Target, a DUF1652 domain-containing protein: MNAPLRVNEALLIADHAFEPFQCVAWDAPNGTGELSLAVIDRTSTRIGAKQVSSRIYSDPAQWASLIEEVRAELCEKGYDLQPWSMPK

Starting binder, a nanobody (VHH): QVQLVESGGALVQPGGSLRLSCAASGRTSSILAVRWYRQAPGKEREWVAYINLFAGITLYEDSVKGRFTISRDDARNTVYLQMNSLKPEDTAVYYCAALVIEDNDAYDYWGQGTQVTVSS

Predicted structure:
Amino acid sequence: MNAPLRVNEALLIADHAFEPFQCVAWDAPNGTGELSLAVIDRTSTRIGAKQVSSRIYSDPAQWASLIEEVRAELCEKGYDLQPWSMPK
Amino acid sequence: QVQLVESGGALVQPGGSLRLSCAASGRTSSILAVRWYRQAPGKEREWVAYINLFAGITLYEDSVKGRFTISRDDARNTVYLQMNSLKPEDTAVYYCAALVIEDNDAYDYWGQGTQVTVSS
Repeated sequence: MNAPLRVNEALLIADHAFEPFQCVAWDAPNGTGELSLAVIDRTSTRIGAKQVSSRIYSDPAQWASLIEEVRAELCEKGYDLQPWSMPK
Repeated sequence: QVQLVESGGALVQPGGSLRLSCAASGRTSSILAVRWYRQAPGKEREWVAYINLFAGITLYEDSVKGRFTISRDDARNTVYLQMNSLKPEDTAVYYCAALVIEDNDAYDYWGQGTQVTVSS
């Protein structure tokens, strides 16, 4: 169906998904192909973290679903996020 | 290890401009993002601007949008904060912070701060 996301495309998508908070993602250093993801609040506190396999972040639908899951977890903790949807 | 050195802070009149620099050294390829914070006397440190070094995304705190611009020079491992239309309420110590991968985790590294004073 849609082409798999490259890692840099997945990183770009995640970067927009958690505004107004900052999100950073990077390749896991253990060489497994996983991404590490951290969400950082206005006081520089890490408020969210996730490890994600390439089978998930390379699939746009699964990536969107995981991002929405992390967004929901942050909202449950009381953080207010800007609206977001998976880019096409 | 990453070391950050801020520079460029000064005393300026309202309406003036300054450019702050955050020069990075050490394992600079491990820097994921750079943020500027500021802290005025008696107040908590607050986020000002953010740049993601992979995506090139920039974000700004609402009170500085349109006046401040964060940018980078990868050849010099330096991030800049251009501050225009400065106001007395911008008076603060400005800090840069780098989020860096180290030992399978990400850590914040902070500079020493540079003082910006906006006063007539």

The site on the target spans a helical stretch (L11, L12, D15, H16), a largely hydrophobic strand surface (V24, W26, I40) bordered by Q22, and polar loop residues (E19, R42, S44, R46). Numbering is sequential along each chain and follows no antibody scheme. All structures and binding effects here are computed, not measured. Each candidate is built on and compared with the reference, the best design so far, which is initially the starting binder.

## Candidate 1: N52R

N52R appears to impair predicted binding to the target. In the reference, N52 in CDR2 sits against target D15 and hydrogen-bonds to it. Arginine could in principle pair with that acid, but may be too long for the space. The variant cannot be placed reliably, so its contacts are unknown. N52 stays.

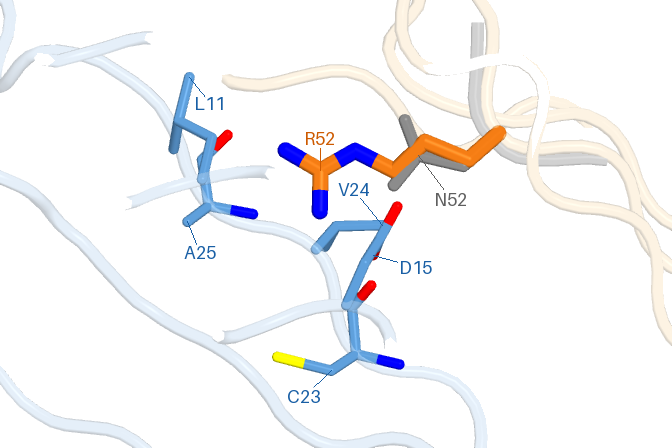
N52R laid onto the reference pose near target L11, D15, C23 and V24, with the old side chain gray, the new one orange and target residues blue. Dashes in these pictures mark polar contacts in a single prediction; some don't hold up in repeat predictions, and the text doesn't count them.

## Candidate 2: I57H + I101P

For the I57H + I101P variant, predicted affinity rises sharply relative to the reference. I57 in CDR2 offers only nonpolar contact to target L12, D15 and H16. Histidine lies along D15, H16 and E19, hydrogen-bonding to both acids and to the D15 backbone, which plausibly suits this acidic patch better.

In CDR3, proline keeps the contact of I101 with target W26 and may stiffen the loop. Binder R35 gains a hydrogen bond to target Q22, and the binder's D103 backbone gains one to W26, while binder N104 and A106 lose their links to target P29 and R46. Neither substitution can be credited alone, and both enter the reference.

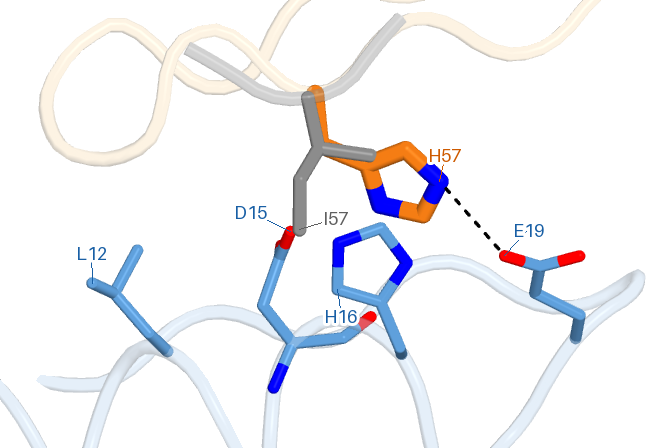
I57H beside target L12, D15, H16 and E19.

## Candidate 3: H57K + L99W

The computed outcome of H57K + L99W is a loss of binding. Lysine trades the histidine's hydrogen bonds for a salt bridge with target E19. In CDR3, tryptophan retains the leucine's contacts with target V24 and I40 and also reaches A38. The missing hydrogen bonds or the added bulk could be responsible, and the reference keeps H57 and L99.

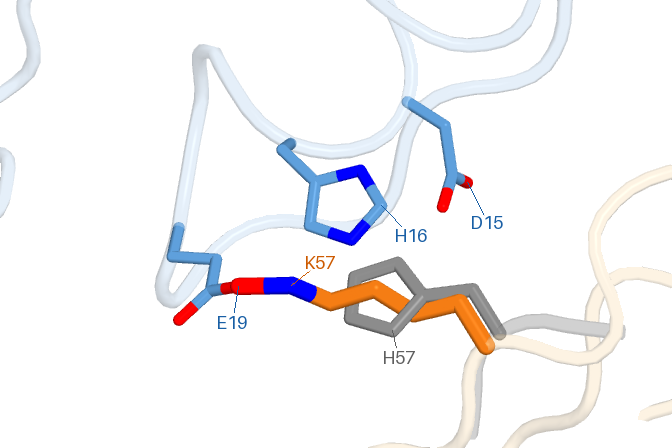
H57K beside target D15, H16 and E19.

## Candidate 4: R35P + A55Y

Entry for R35P + A55Y. Predicted verdict: a severely impaired binder. R35 in CDR1 hydrogen-bonds to target Q22 and S44, whereas proline only grazes Q22 and may distort the binder's backbone. In CDR2, A55 rests on target D15; tyrosine instead meets L11 and hydrogen-bonds to D27, while binder F54 loses touch with target N8 and L11. Either substitution could do the damage, and neither is kept.

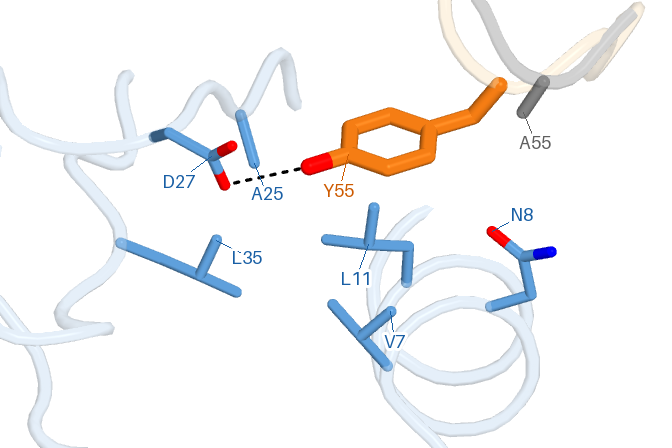
A55Y near target N8, L11 and D27, with the old binder laid onto the new pose.

## Candidate 5: D105E

The D105E mutant is expected to bind about as well as the reference. Either acid at this CDR3 position forms a salt bridge with target R46, suggesting that the pairing tolerates extra length. Binder H57 loses its bond to the target's D15 backbone at no evident cost. D105 stays.

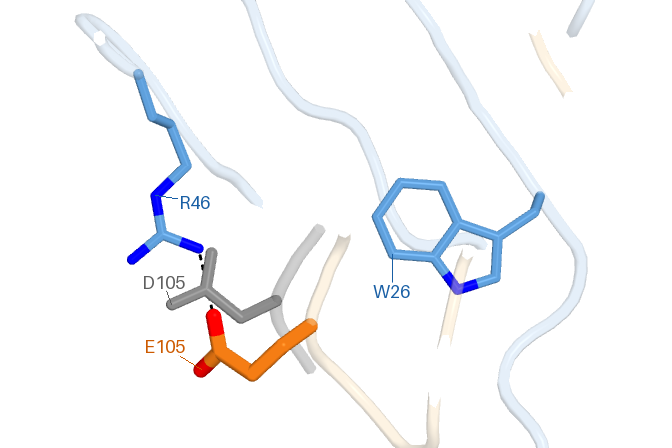
D105E beside target W26 and R46.

## Candidate 6: R35E

Per the model, R35E probably lowers affinity a great deal. A shorter, negative side chain replaces the arginine that donates hydrogen bonds to target Q22 and S44. Glutamate is unlikely to fill that role, though no dependable structure is available to show it. The reference is unchanged.

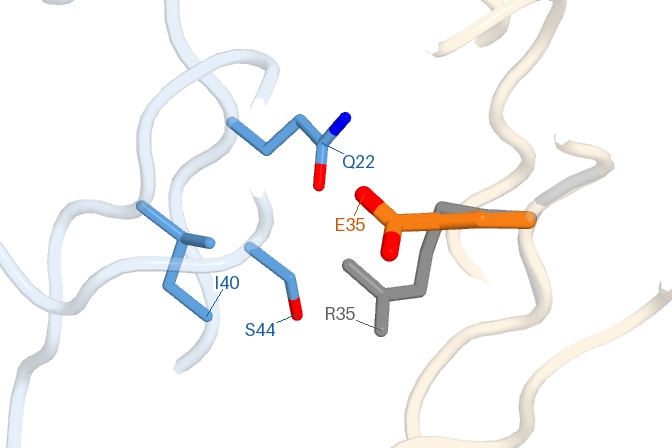
R35E laid onto the reference pose, near target Q22, I40 and S44.

## Candidate 7: R35T

R35T appears to weaken binding in the prediction. Threonine still hydrogen-bonds to target Q22 but not to S44, presumably for lack of reach. Binder D108 also loses its bond to S44, binder L59 leaves Q22, and binder H57 releases the target's D15 backbone. R35 is retained.

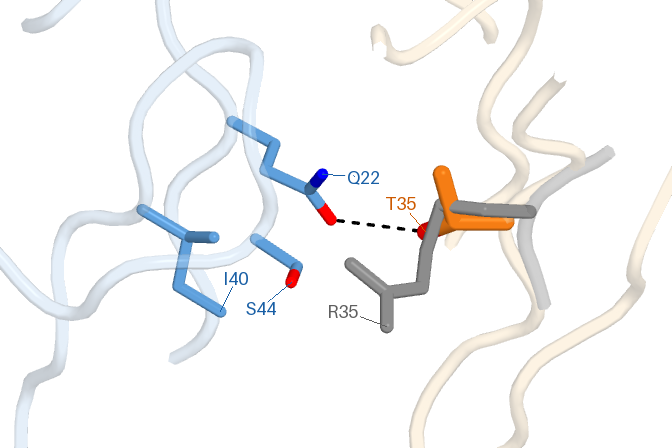
R35T beside target Q22, I40 and S44.

## Candidate 8: R35Y

For the R35Y variant, computed affinity falls steeply. A rigid ring seems a poor substitute for the flexible arginine spanning target Q22 and S44, but the modelled complex is too uncertain to supply new contacts. The substitution is dropped.

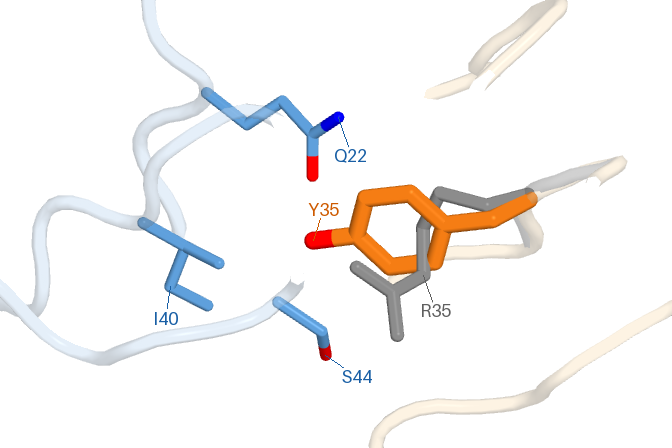
R35Y laid onto the reference pose, near target Q22, I40 and S44.

## Candidate 9: Y50F + D103S

The predicted outcome of Y50F + D103S is no real change in binding. Without its hydroxyl, residue 50 in CDR2 loses a hydrogen bond to the target's C23 backbone, but the ring stays against Q22 and now meets V24. In CDR3, residue 103 bonds to target W26 through its own backbone, which serine does just as aspartate does. Neither substitution is carried forward.

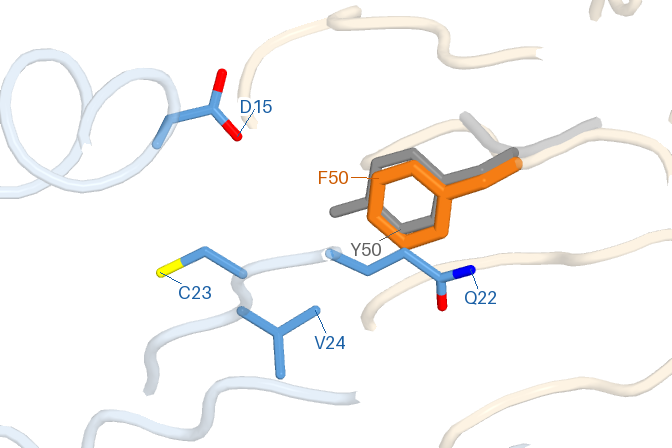
Y50F beside target D15, Q22, C23 and V24.

## Candidate 10: A33F

Entry for A33F. Modelled verdict: a much weaker binder. A33 in CDR1 only brushes target V24, while phenylalanine spreads over V24, A25 and W26. However, binder R35 loses its hydrogen bonds to target Q22 and S44, and binder Y50 switches from the target's C23 backbone to D15. The ring probably wedges its neighbours out of position, and a new backbone bond from binder A106 to target R46 does not compensate. A33 stays.

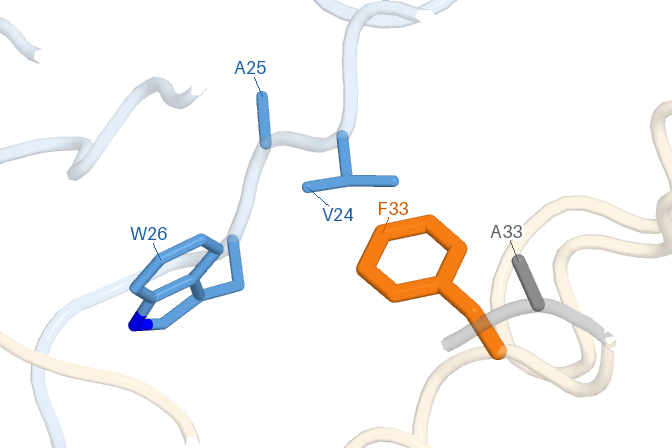
A33F beside target V24, A25 and W26.

## Candidate 11: Y50I

The Y50I mutant is expected to bind less avidly than the reference. Isoleucine keeps contact with target Q22 but cannot bond to the C23 backbone. Binder H57, L59 and L99 lose links to the target's D15 backbone, Q22 and I40, respectively, although binder N104 gains a backbone bond to target R46. Since F50 also lacks the hydroxyl, side-chain shape is the likelier cause. Y50 stays.

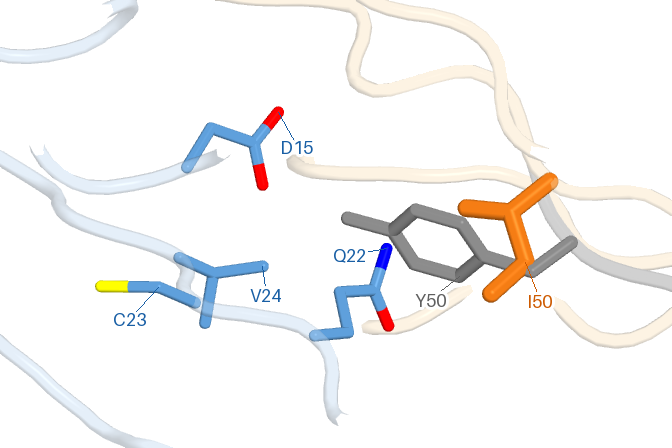
Y50I beside target D15, Q22, C23 and V24.

## Candidate 12: Y50L

Per the model, Y50L probably leaves affinity about level. Like isoleucine, leucine touches target Q22, lacks the C23 bond and costs the same binder H57 and L59 contacts. Here, though, binder L99 stays on target I40, binder Y37 bonds to the target's R42 backbone, and binder N104 meets target P29. The position may therefore accept several hydrophobic shapes while disfavoring a branch next to the backbone. The reference is unchanged.

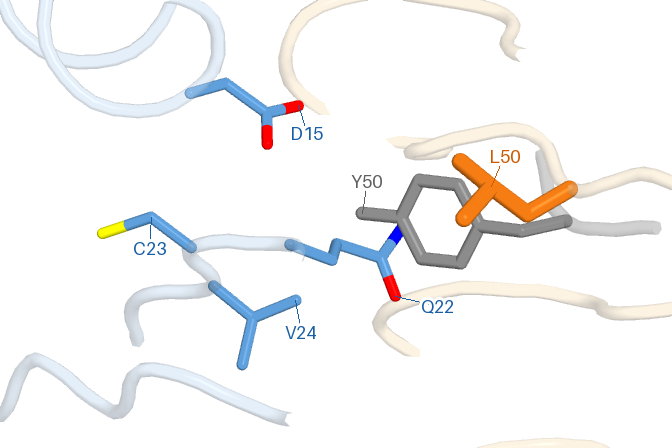
Y50L beside target D15, Q22, C23 and V24.

## Candidate 13: L32W + Y50L

L32W + Y50L appears to impair predicted binding severely. In the reference, L32 in CDR1 nestles against target V24 and W26; the variant yields no trustworthy arrangement to compare. Because Y50L alone is tolerated, suspicion falls on the bulky tryptophan, by itself or in combination with L50. Both substitutions are dropped.

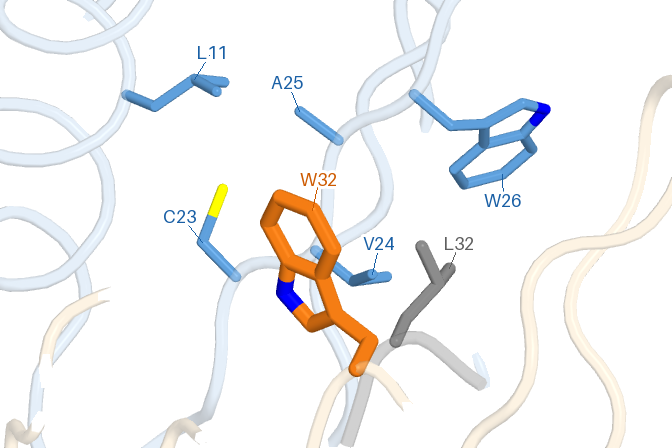
L32W near target V24, A25 and W26.

## Candidate 14: A55T

For the A55T variant, modelled affinity rises relative to the reference. Alanine merely touches target D15. Threonine keeps that contact, hydrogen-bonds to the acid and reaches target L12. A small side chain bearing both a hydroxyl and a methyl seems well matched to this mixed helical surface. T55 joins the reference.

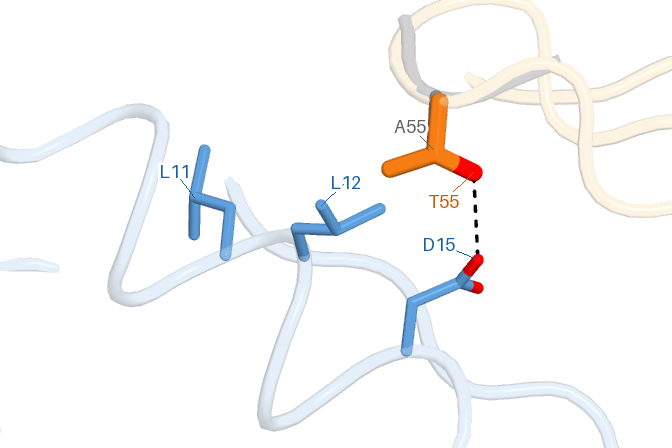
A55T beside target L11, L12 and D15.

## Candidate 15: R35Y

The computed outcome of R35Y, now alongside T55, is a large loss of binding. Tyrosine lies against target Q22 but makes neither of the arginine's hydrogen bonds to Q22 and S44. Binder A106 gains a backbone bond to target R46, evidently too little to offset this. The result supports a need for the arginine's polar reach, and R35 stays.

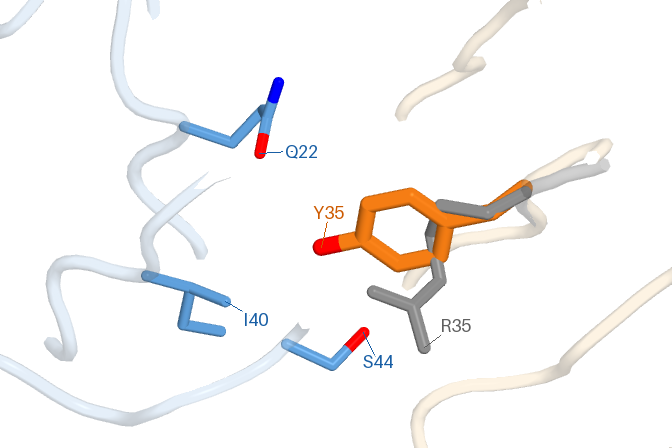
R35Y beside target Q22, I40 and S44.

## Candidate 16: A106L

The A106L mutant is predicted to bind far more avidly than the reference. Alanine in CDR3 reaches only target W26, whereas leucine extends across W26, I40 and R46, probably burying hydrophobic surface that alanine leaves open. Binder D103 also gains contact with target P29, while binder H57 gives up a hydrogen bond to target D15. L106 is carried forward.

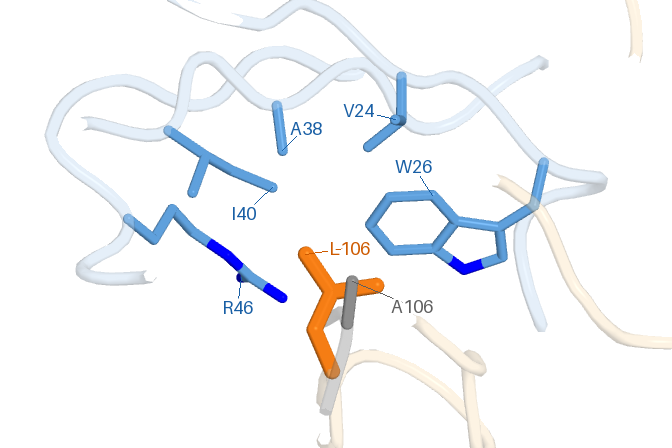
A106L beside target V24, W26, A38, I40 and R46.

## Overall best design

The best design carries A55T + H57 in place of I57, together with I101P + A106L. It is predicted to bind far better than the start, with a confidently modelled interface.

Final sequence: QVQLVESGGALVQPGGSLRLSCAASGRTSSILAVRWYRQAPGKEREWVAYINLFTGHTLYEDSVKGRFTISRDDARNTVYLQMNSLKPEDTAVYYCAALVPEDNDLYDYWGQGTQVTVSS

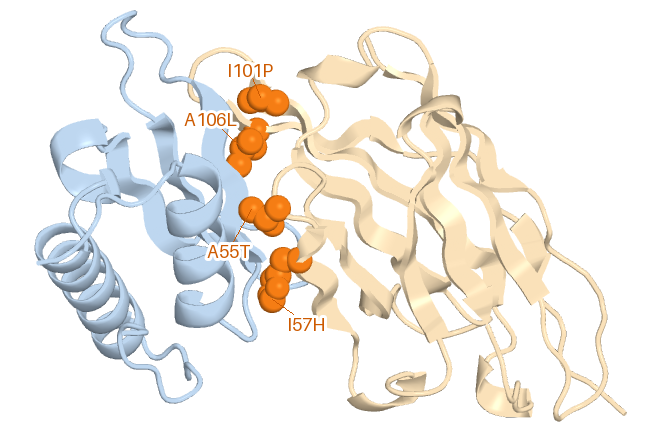
The final complex, with the target pale blue, the binder pale orange and side chains that differ from the start as orange spheres.

## What this target wants

Over target V24, W26 and I40, the predictions favor moderately sized nonpolar side chains: binder L32, L99, P101 and L106, with the clearest evidence for L106. Against the target's acidic D15 and E19, they favor compact hydrogen-bond donors, namely T55 and probably H57, whose benefit is not separated from that of P101.

They also favor arginine at binder position 35, bridging target Q22 and S44, since every candidate replacing it fares worse. Asparagine is preferred to arginine at 52. There is more latitude at 105, where either acid pairs with target R46, and at 50, which accepts leucine or, alongside D103S, phenylalanine, but does worse with isoleucine.

The predictions argue against new aromatic bulk at binder position 33 and, less certainly because other substitutions accompany it, at 32, 55 and 99. Extra contact seems to help most when it leaves the hydrogen bonds of R35 in place.